Shaping a nanobody against CutA

How does a binder grip a surface where oily side chains, charges and exposed backbone lie side by side? This site on the divalent-cation tolerance protein CutA mixes all three across helices, a strand and a loop. Covering nonpolar atoms usually pays, but polar groups stripped of water need new partners.

Target sequence: MATTTGTGESATTGGEYSVAFVTTPDSAVATKLARQLVERKLVACVNIIPGLTSIYAWEDKVNEDPEVLMMIKTRTARVEEVIRFVRESHPYSVAEVIAMPIAAGNAPYLDWIGKTVPGGGAGTV

Starting nanobody: EVQLLESGGGLVQPGGSLRLSCAASGFTFSSYFMSWVRQAPGKGPEWVSGITARGGITYYARSVEGRFTISRDNSKNTLYLQMNSLRAEDTAVYYCAKGGGGPGRRHLLHFDHRGQGTLVTVSS

Predicted structure:
């Protein structure tokens, strides 16, 4: 149940849609993963953002690597499938794939996500 | 115990071809992303290529793209690397590697297990 106040232009969501982030070693990996995700109808959109610098600790050393960021928009119900696909397809053994629900957004854009990505679970989210 | 046994290396002239194989045992091969890594004499390791567990997606270093083809046969627990149009700079010991290194780009070179390697020498 939703109010009609603010409907049509922006909406506070019940968590039906999520943004996810994936880091990749370069744009070629990001593009391959993005195409597969979109073609499988697991996601509505992937923005590929170059110029990422990743700073992290490993083996008692701070590392600094150039990477690429994927910003993914999809239904929350499909997030677990996205995580599994990325884990199985990513060249890293411990791939970053994290997600959070979209709290609010442009209602027509959120509607487009829903029309583009089939529901993962019937009658949920 | 994870075992990886590389073979198929040898001496070849520039422009030639070789096919490397890696026999895997001691783990569920079909469940893991697999890679080829090479190390030239006196140099650090270089990630060459990788393939998803089910073989659907392949990845290549820029230096070999278009010339090398990675593949796997999960029914035989075997990883392959077809190397065409070989160049002197491809001379290295080639290792197959099982995933499990860690997060981040540097971990393409840090893998849980690798074999003893197979030497490829490209020389006229």
């Amino acid at each position: 149940m939703a109010t009609t106040t603010g409907t049509g232009e922006s909406a506070t969501t019940g968590g039906e849609y999520s943004v996810a982030f994936v880091t990749t070693p370069d744009s070629a990996v990001a593009t391959k993963l993005a195409r597969q995700l979109v073609e499988r109808k697991l996601v509505a959109c992937v923005n590929i953002i170059p110029g990422l610098t990743s700073i992290y600790a490993w083996e008692d050393k701070v590392n600094e690597d150039p990477e690429v960021l994927m910003m993914i928009k999809t239904r929350t119900a499909r997030v677990e499938e996205v995580i599994r696909f990325v884990r199985e397809s990513h060249p890293y053994s411990v791939a970053e794939v994290i997600a959070m629900p979209i709290a609010a957004g442009n209602a027509p854009y959120l509607d487009w996500i829903g029309k583009t990505v089939p529901g993962g679970g019937a009658g949920t989210v | 115990e994870v075992q990886l046994l590389e073979s198929g290396g040898g001496l070849v002239q520039p422009g030639g071809s070789l096919r490397l194989s890696c026999a895997a045992s001691g783990f569920t091969f079909s469940s893991y992303f697999m890679s080829w890594v090479r190390q030239a004499p006196g140099k650090g390791p270089e990630w060459v290529s990788g393939i998803t567990a089910r073989g659907g997606i392949t990845y290549y270093a820029r230096s070999v793209e278009g010339r090398f083809t990675i593949s796997r046969d999960n029914s035989k627990n075997t990883l392959y690397l077809q190397m065409n149009s070989l160049r002197a700079e491809d001379t290295a010991v080639y290792y197959c590697a099982k995933g499990g290194g860690g997060p981040g780009r540097r971990h393409l070179l840090h893998f849980d297990h690798r074999g003893q390697g197979t030497l490829v020498t490209v020389s006229s």

Residues are numbered sequentially along each chain, not by an antibody scheme, and CDR1, CDR2 and CDR3 are the nanobody's binding loops. Every structure and change in binding here is predicted, not measured. Each round makes its substitutions in the best design so far and is compared with it.

Q: Does the Tyr59Ile+Arg106Val variant lose or gain affinity relative to the starting nanobody?

A: It loses predicted affinity and is set aside. Branched hydrocarbons replace an aromatic ring in CDR2 and a positive charge in CDR3. Neither design can be placed reliably on CutA, so contacts cannot explain the loss or assign it to one substitution.

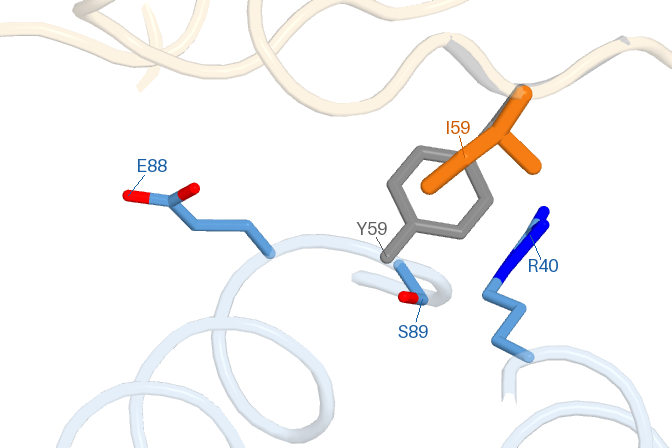
Tyr59Ile, with the old binder laid onto the new pose, shows the old side chain in gray, the new in orange, and target Arg40, Glu88 and Ser89 in blue. Dashes in these pictures mark polar contacts in a single prediction; the description keeps to bonds found in a majority of the models.

Q: Does Tyr59Gln+Leu108Phe make the nanobody a weaker binder?

A: Yes, it is predicted to be weaker, and the start is retained. CDR2 trades its ring for a flexible amide while CDR3 gains a ring. Both variants lacking Tyr59 fare worse, hinting that it matters, but each has a second substitution and an uncertain pose.

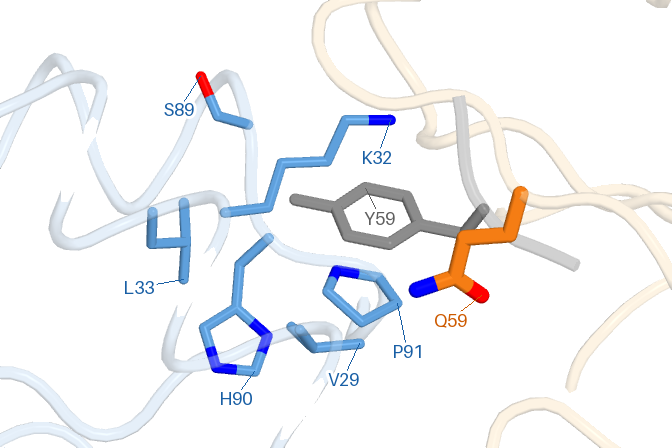
Tyr59Gln is shown with target residues including Val29, Lys32, Ser89 and Pro91.

Q: Which direction does binding move with Phe33His?

A: Downward, by prediction, so Phe33 stays. Histidine puts a smaller, more polar ring in CDR1. That may sacrifice nonpolar contact, though there is no dependable pose to check.

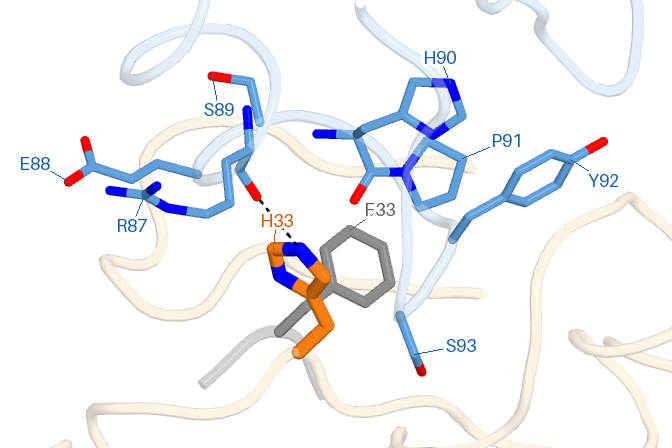
Phe33His is shown beside the target stretch from Arg87 to Ser93.

Q: Is affinity lost or gained with His110Ala?

A: Neither: computed affinity is about the same, and the substitution is not kept. Trimming this CDR3 ring to a methyl group suggests that it contributes little here, although its placement against CutA is unresolved.

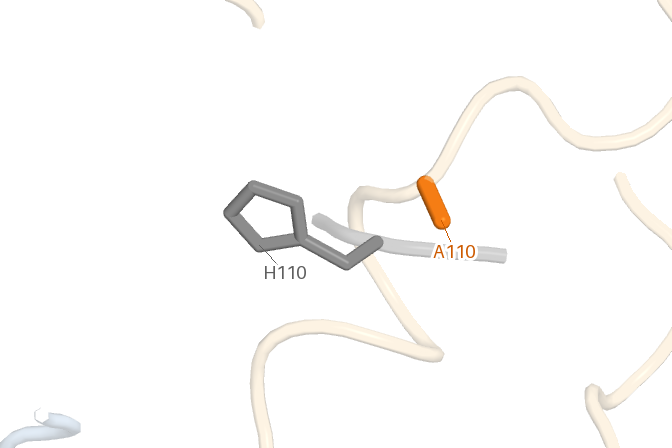
His110Ala is shown with the old binder laid onto the new pose and no target residue close enough to draw.

Q: Does Arg106Lys weaken binding?

A: No, predicted binding is essentially unchanged, and Arg106 remains. Both side chains are long and positive, which may make them interchangeable at this CDR3 position, but neither model is firm enough to identify a partner.

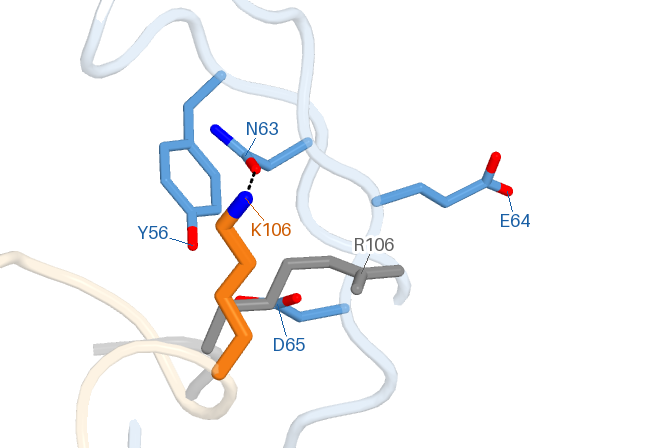
Arg106Lys is shown with target Tyr56, Asn63, Glu64 and Asp65.

Q: Which way does Arg54Asp move binding?

A: Upward in the prediction, and Asp54 is carried forward. The nanobody now takes a credible pose, yet this CDR2 aspartate makes no consistent contact in it. Reversing the charge may suit a site bearing target Lys32 and Arg40, but no direct interaction explains the gain at this stage.

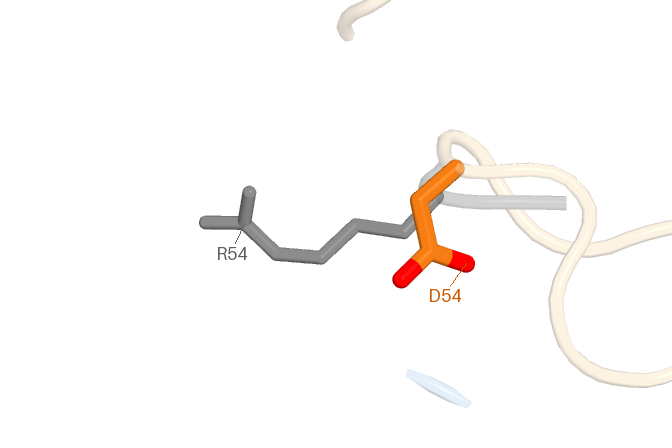
Arg54Asp is shown with no target residue near enough to draw.

Q: Does Arg105Pro lose or gain affinity against the best design so far?

A: It loses modelled affinity and is dropped. In CDR3, Arg105 rests against target Pro25 and Asp65, hydrogen bonds to the Pro25 backbone, and uses its own backbone to bond with target Tyr92. With proline, the pose becomes uncertain, plausibly because proline lacks both arginine's reach and a backbone NH.

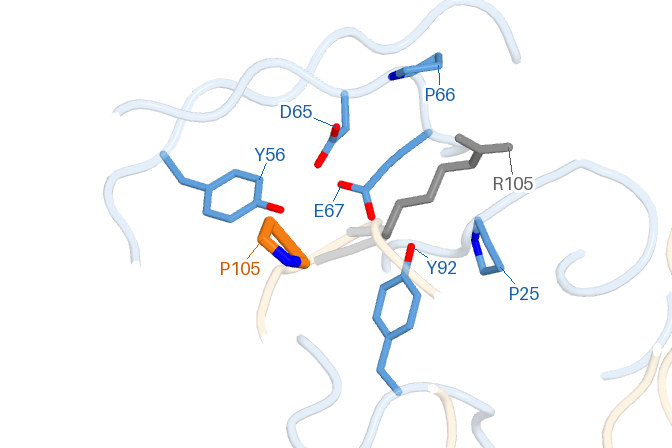
Arg105Pro is laid onto the earlier design's pose, near target Pro25, Asp65 and Tyr92.

Q: Does Thr52Ser make this a weaker binder?

A: No, a far stronger one by prediction, and Ser52 is kept. Either residue at this CDR2 position lies against target Ser89, but with serine, the neighboring Ala53 gains packing and a backbone-to-backbone hydrogen bond with target Glu88. Removing threonine's methyl group probably lets the loop settle closer to the helix.

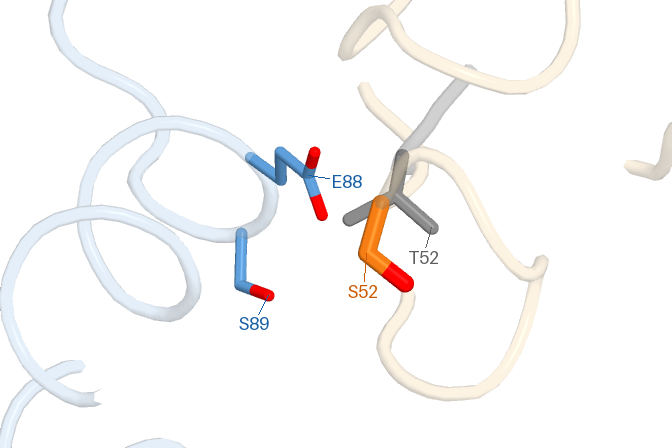
Thr52Ser is shown with target Glu88 and Ser89.

Q: Where does binding go with His107Gln?

A: Nowhere; the prediction stays roughly flat, and His107 is retained. This CDR3 histidine leans on target Trp58, whereas glutamine finds no lasting partner. The ring contact therefore seems to be worth little.

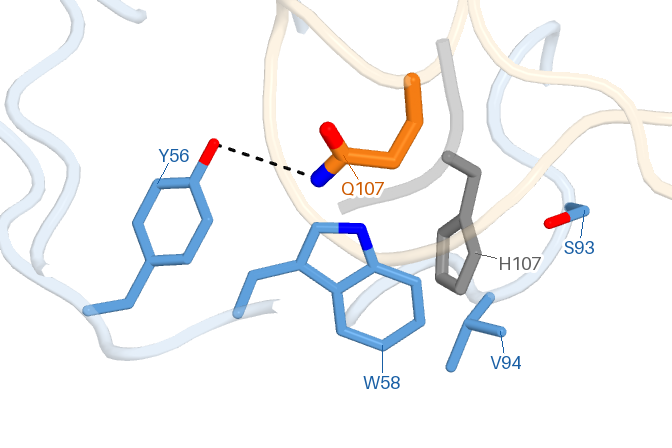
His107Gln is shown with target Tyr56, Trp58, Ser93 and Val94.

Q: Does the Ile57Glu variant gain affinity or lose it?

A: It loses a great deal of predicted affinity, so Ile57 stays. This CDR2 isoleucine nestles among target Lys32, Leu33, Gln36 and Phe85, and with glutamate the nanobody no longer has a reliable placement. The likely cause is the cost of pushing a charge into a largely nonpolar patch.

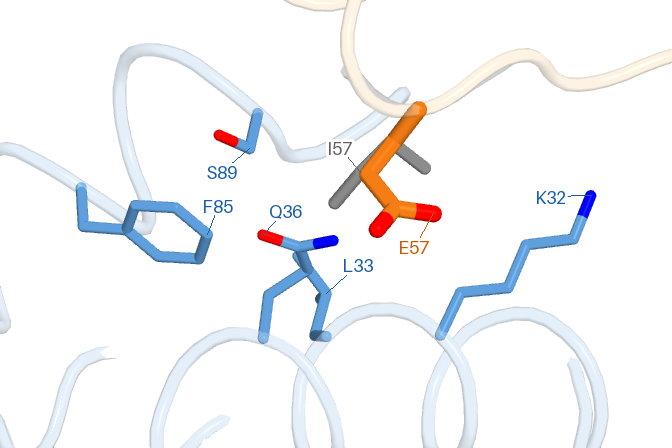
Ile57Glu is laid onto the earlier design's pose, among target Lys32, Leu33, Gln36, Phe85 and Ser89.

Q: Is binding weaker with Ala53Pro?

A: Yes, far weaker in the model, and Ala53 stays. Proline still touches target Glu88, but the backbone hydrogen bond from CDR2 to that residue disappears, presumably because proline has no NH to donate. New contacts elsewhere do not compensate: binder Tyr59 meets target Ser89, binder His107 meets target Tyr92, and binder Arg106 forms a salt bridge with target Glu67.

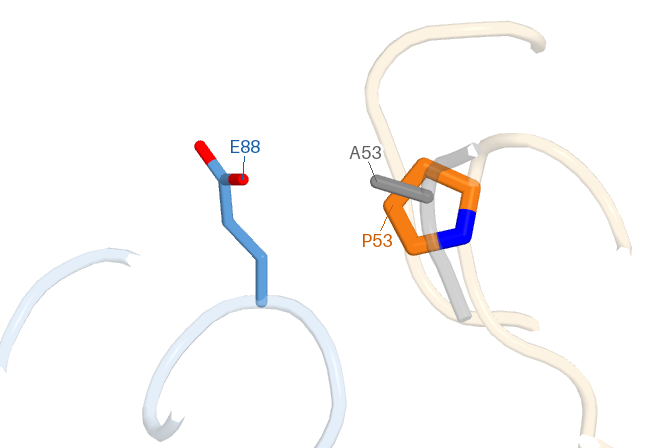
Ala53Pro is shown with target Glu88.

Q: Which direction does binding take with Thr58Asp+Gly101Tyr?

A: Upward, as computed, and both are carried forward. Position 58 in CDR2 keeps its backbone hydrogen bond to target Lys32, whose charge may also favor aspartate. In CDR3, Gly101 only grazes target Pro91 and Ser93, while Tyr101 makes a backbone-to-backbone hydrogen bond with Pro91. Replacing flexible glycine may steady the loop, but neither substitution can be credited alone.

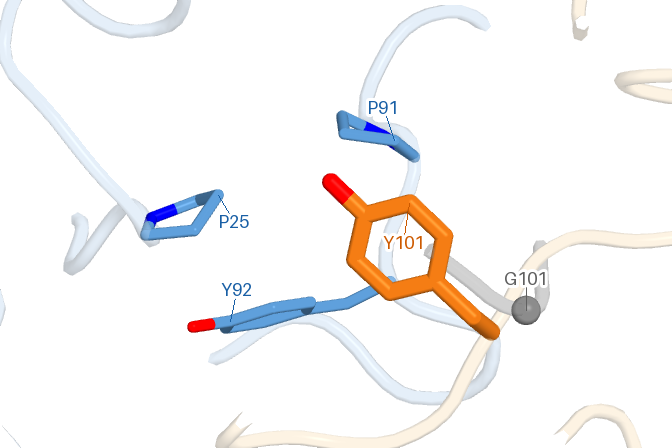
Gly101Tyr is shown with target Pro25, Pro91 and Tyr92.

Q: On this background, does Phe33His lose or gain affinity?

A: It again loses predicted affinity and is not kept. Phenylalanine spreads across target Glu88, Ser89, His90 and Pro91. Histidine hydrogen bonds to the His90 backbone but packs only against Pro91. Broad coverage by CDR1 seems to outweigh that bond, even with new contacts from binder Pro103 to target Tyr56 and Trp58, and from binder Arg105 to target Pro25.

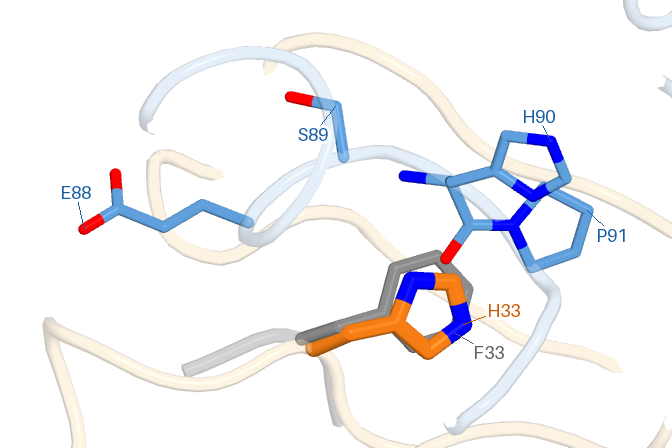
Phe33His is shown with target Glu88, Ser89, His90 and Pro91.

Q: Does Tyr101Trp+Arg106Ser weaken the binder?

A: Yes, weaker binding is predicted, and both CDR3 substitutions are dropped. Tryptophan preserves the backbone bond to target Pro91, adds hydrogen bonds with Ser93 and lies against Pro25 and Tyr92, while binder Pro103 reaches target Trp58. Serine, however, gives up Arg106's salt bridge to target Asp65 and merely brushes Asp65 and Tyr56. The lost charge pair may outweigh the additions, though the two substitutions are not tested separately.

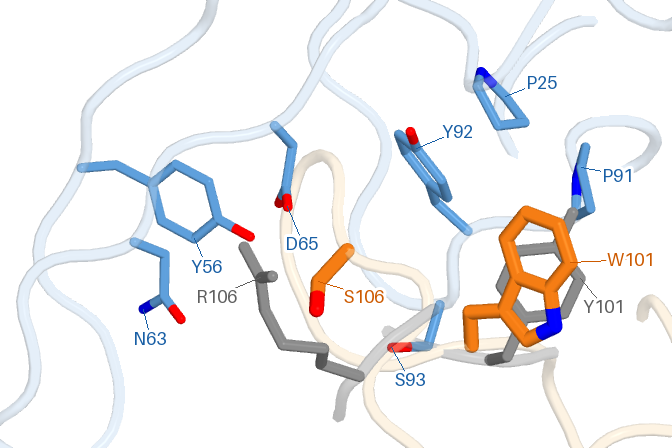
Tyr101Trp+Arg106Ser is shown with target residues including Pro25, Asp65, Pro91, Tyr92 and Ser93.

Q: Which way does binding move with Gly100Thr?

A: Sharply downward in the prediction, so Gly100 stays. This CDR3 glycine only skims target Pro91 and Ser93. Threonine hydrogen bonds to the backbone of target Tyr92 and Ser93, but binder Tyr101 loses its backbone bond with Pro91. Glycine may permit a loop shape that a branched residue cannot adopt.

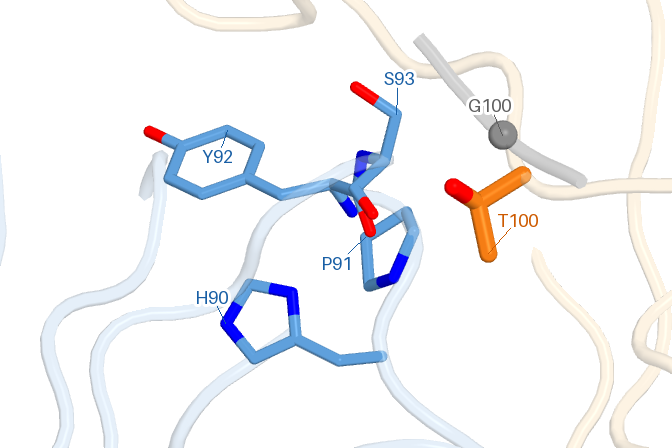
Gly100Thr is shown with target His90, Pro91, Tyr92 and Ser93.

The best design overall carries Thr52Ser+Arg54Asp+Thr58Asp+Gly101Tyr. It is predicted to bind far better than the start, with a confidently modelled interface.

Its sequence: EVQLLESGGGLVQPGGSLRLSCAASGFTFSSYFMSWVRQAPGKGPEWVSGISADGGIDYYARSVEGRFTISRDNSKNTLYLQMNSLRAEDTAVYYCAKGGYGPGRRHLLHFDHRGQGTLVTVSS

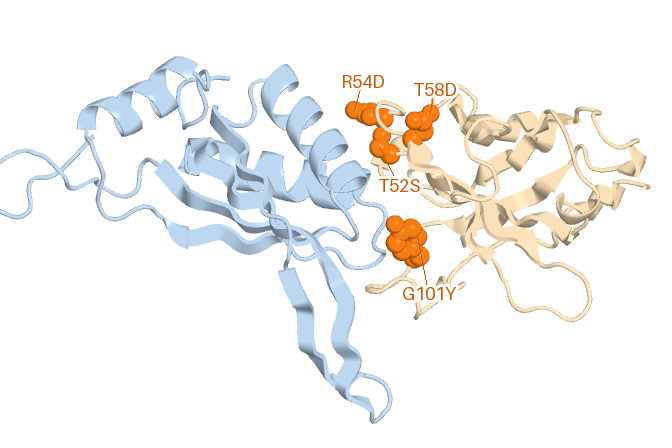
The whole final complex shows CutA in pale blue and the nanobody in pale orange, with side chains that differ from the start as orange spheres.

Q: What does CutA want from a binder?

A: The predictions favor nonpolar packing surrounded by backbone hydrogen bonds. Binder Ile57 supplies a hydrophobic side chain for the helical patch around target Leu33 and Phe85, and binder Phe33 lays a nonpolar ring across target Glu88 to Pro91. Binder Tyr59 rests on target Val29, Lys32 and Pro91 while bonding to the Ser89 backbone.

They also favor small residues at binder positions 52 and 53, where the backbone pairs with target Glu88, and glycine at 100 beside Tyr101, whose backbone pairs with target Pro91. Complementary charges complete the final model: binder Asp54 forms a salt bridge with target Arg40, and binder Arg106 with target Asp65, while the backbone of binder Asp58 holds target Lys32.

In the binder, the predictions argue against a negative charge at 57, histidine at 33, proline at 53 or 105, and threonine at 52 or 100. They also discourage trading away these packing contacts, backbone bonds or charge pairs for additional contacts elsewhere.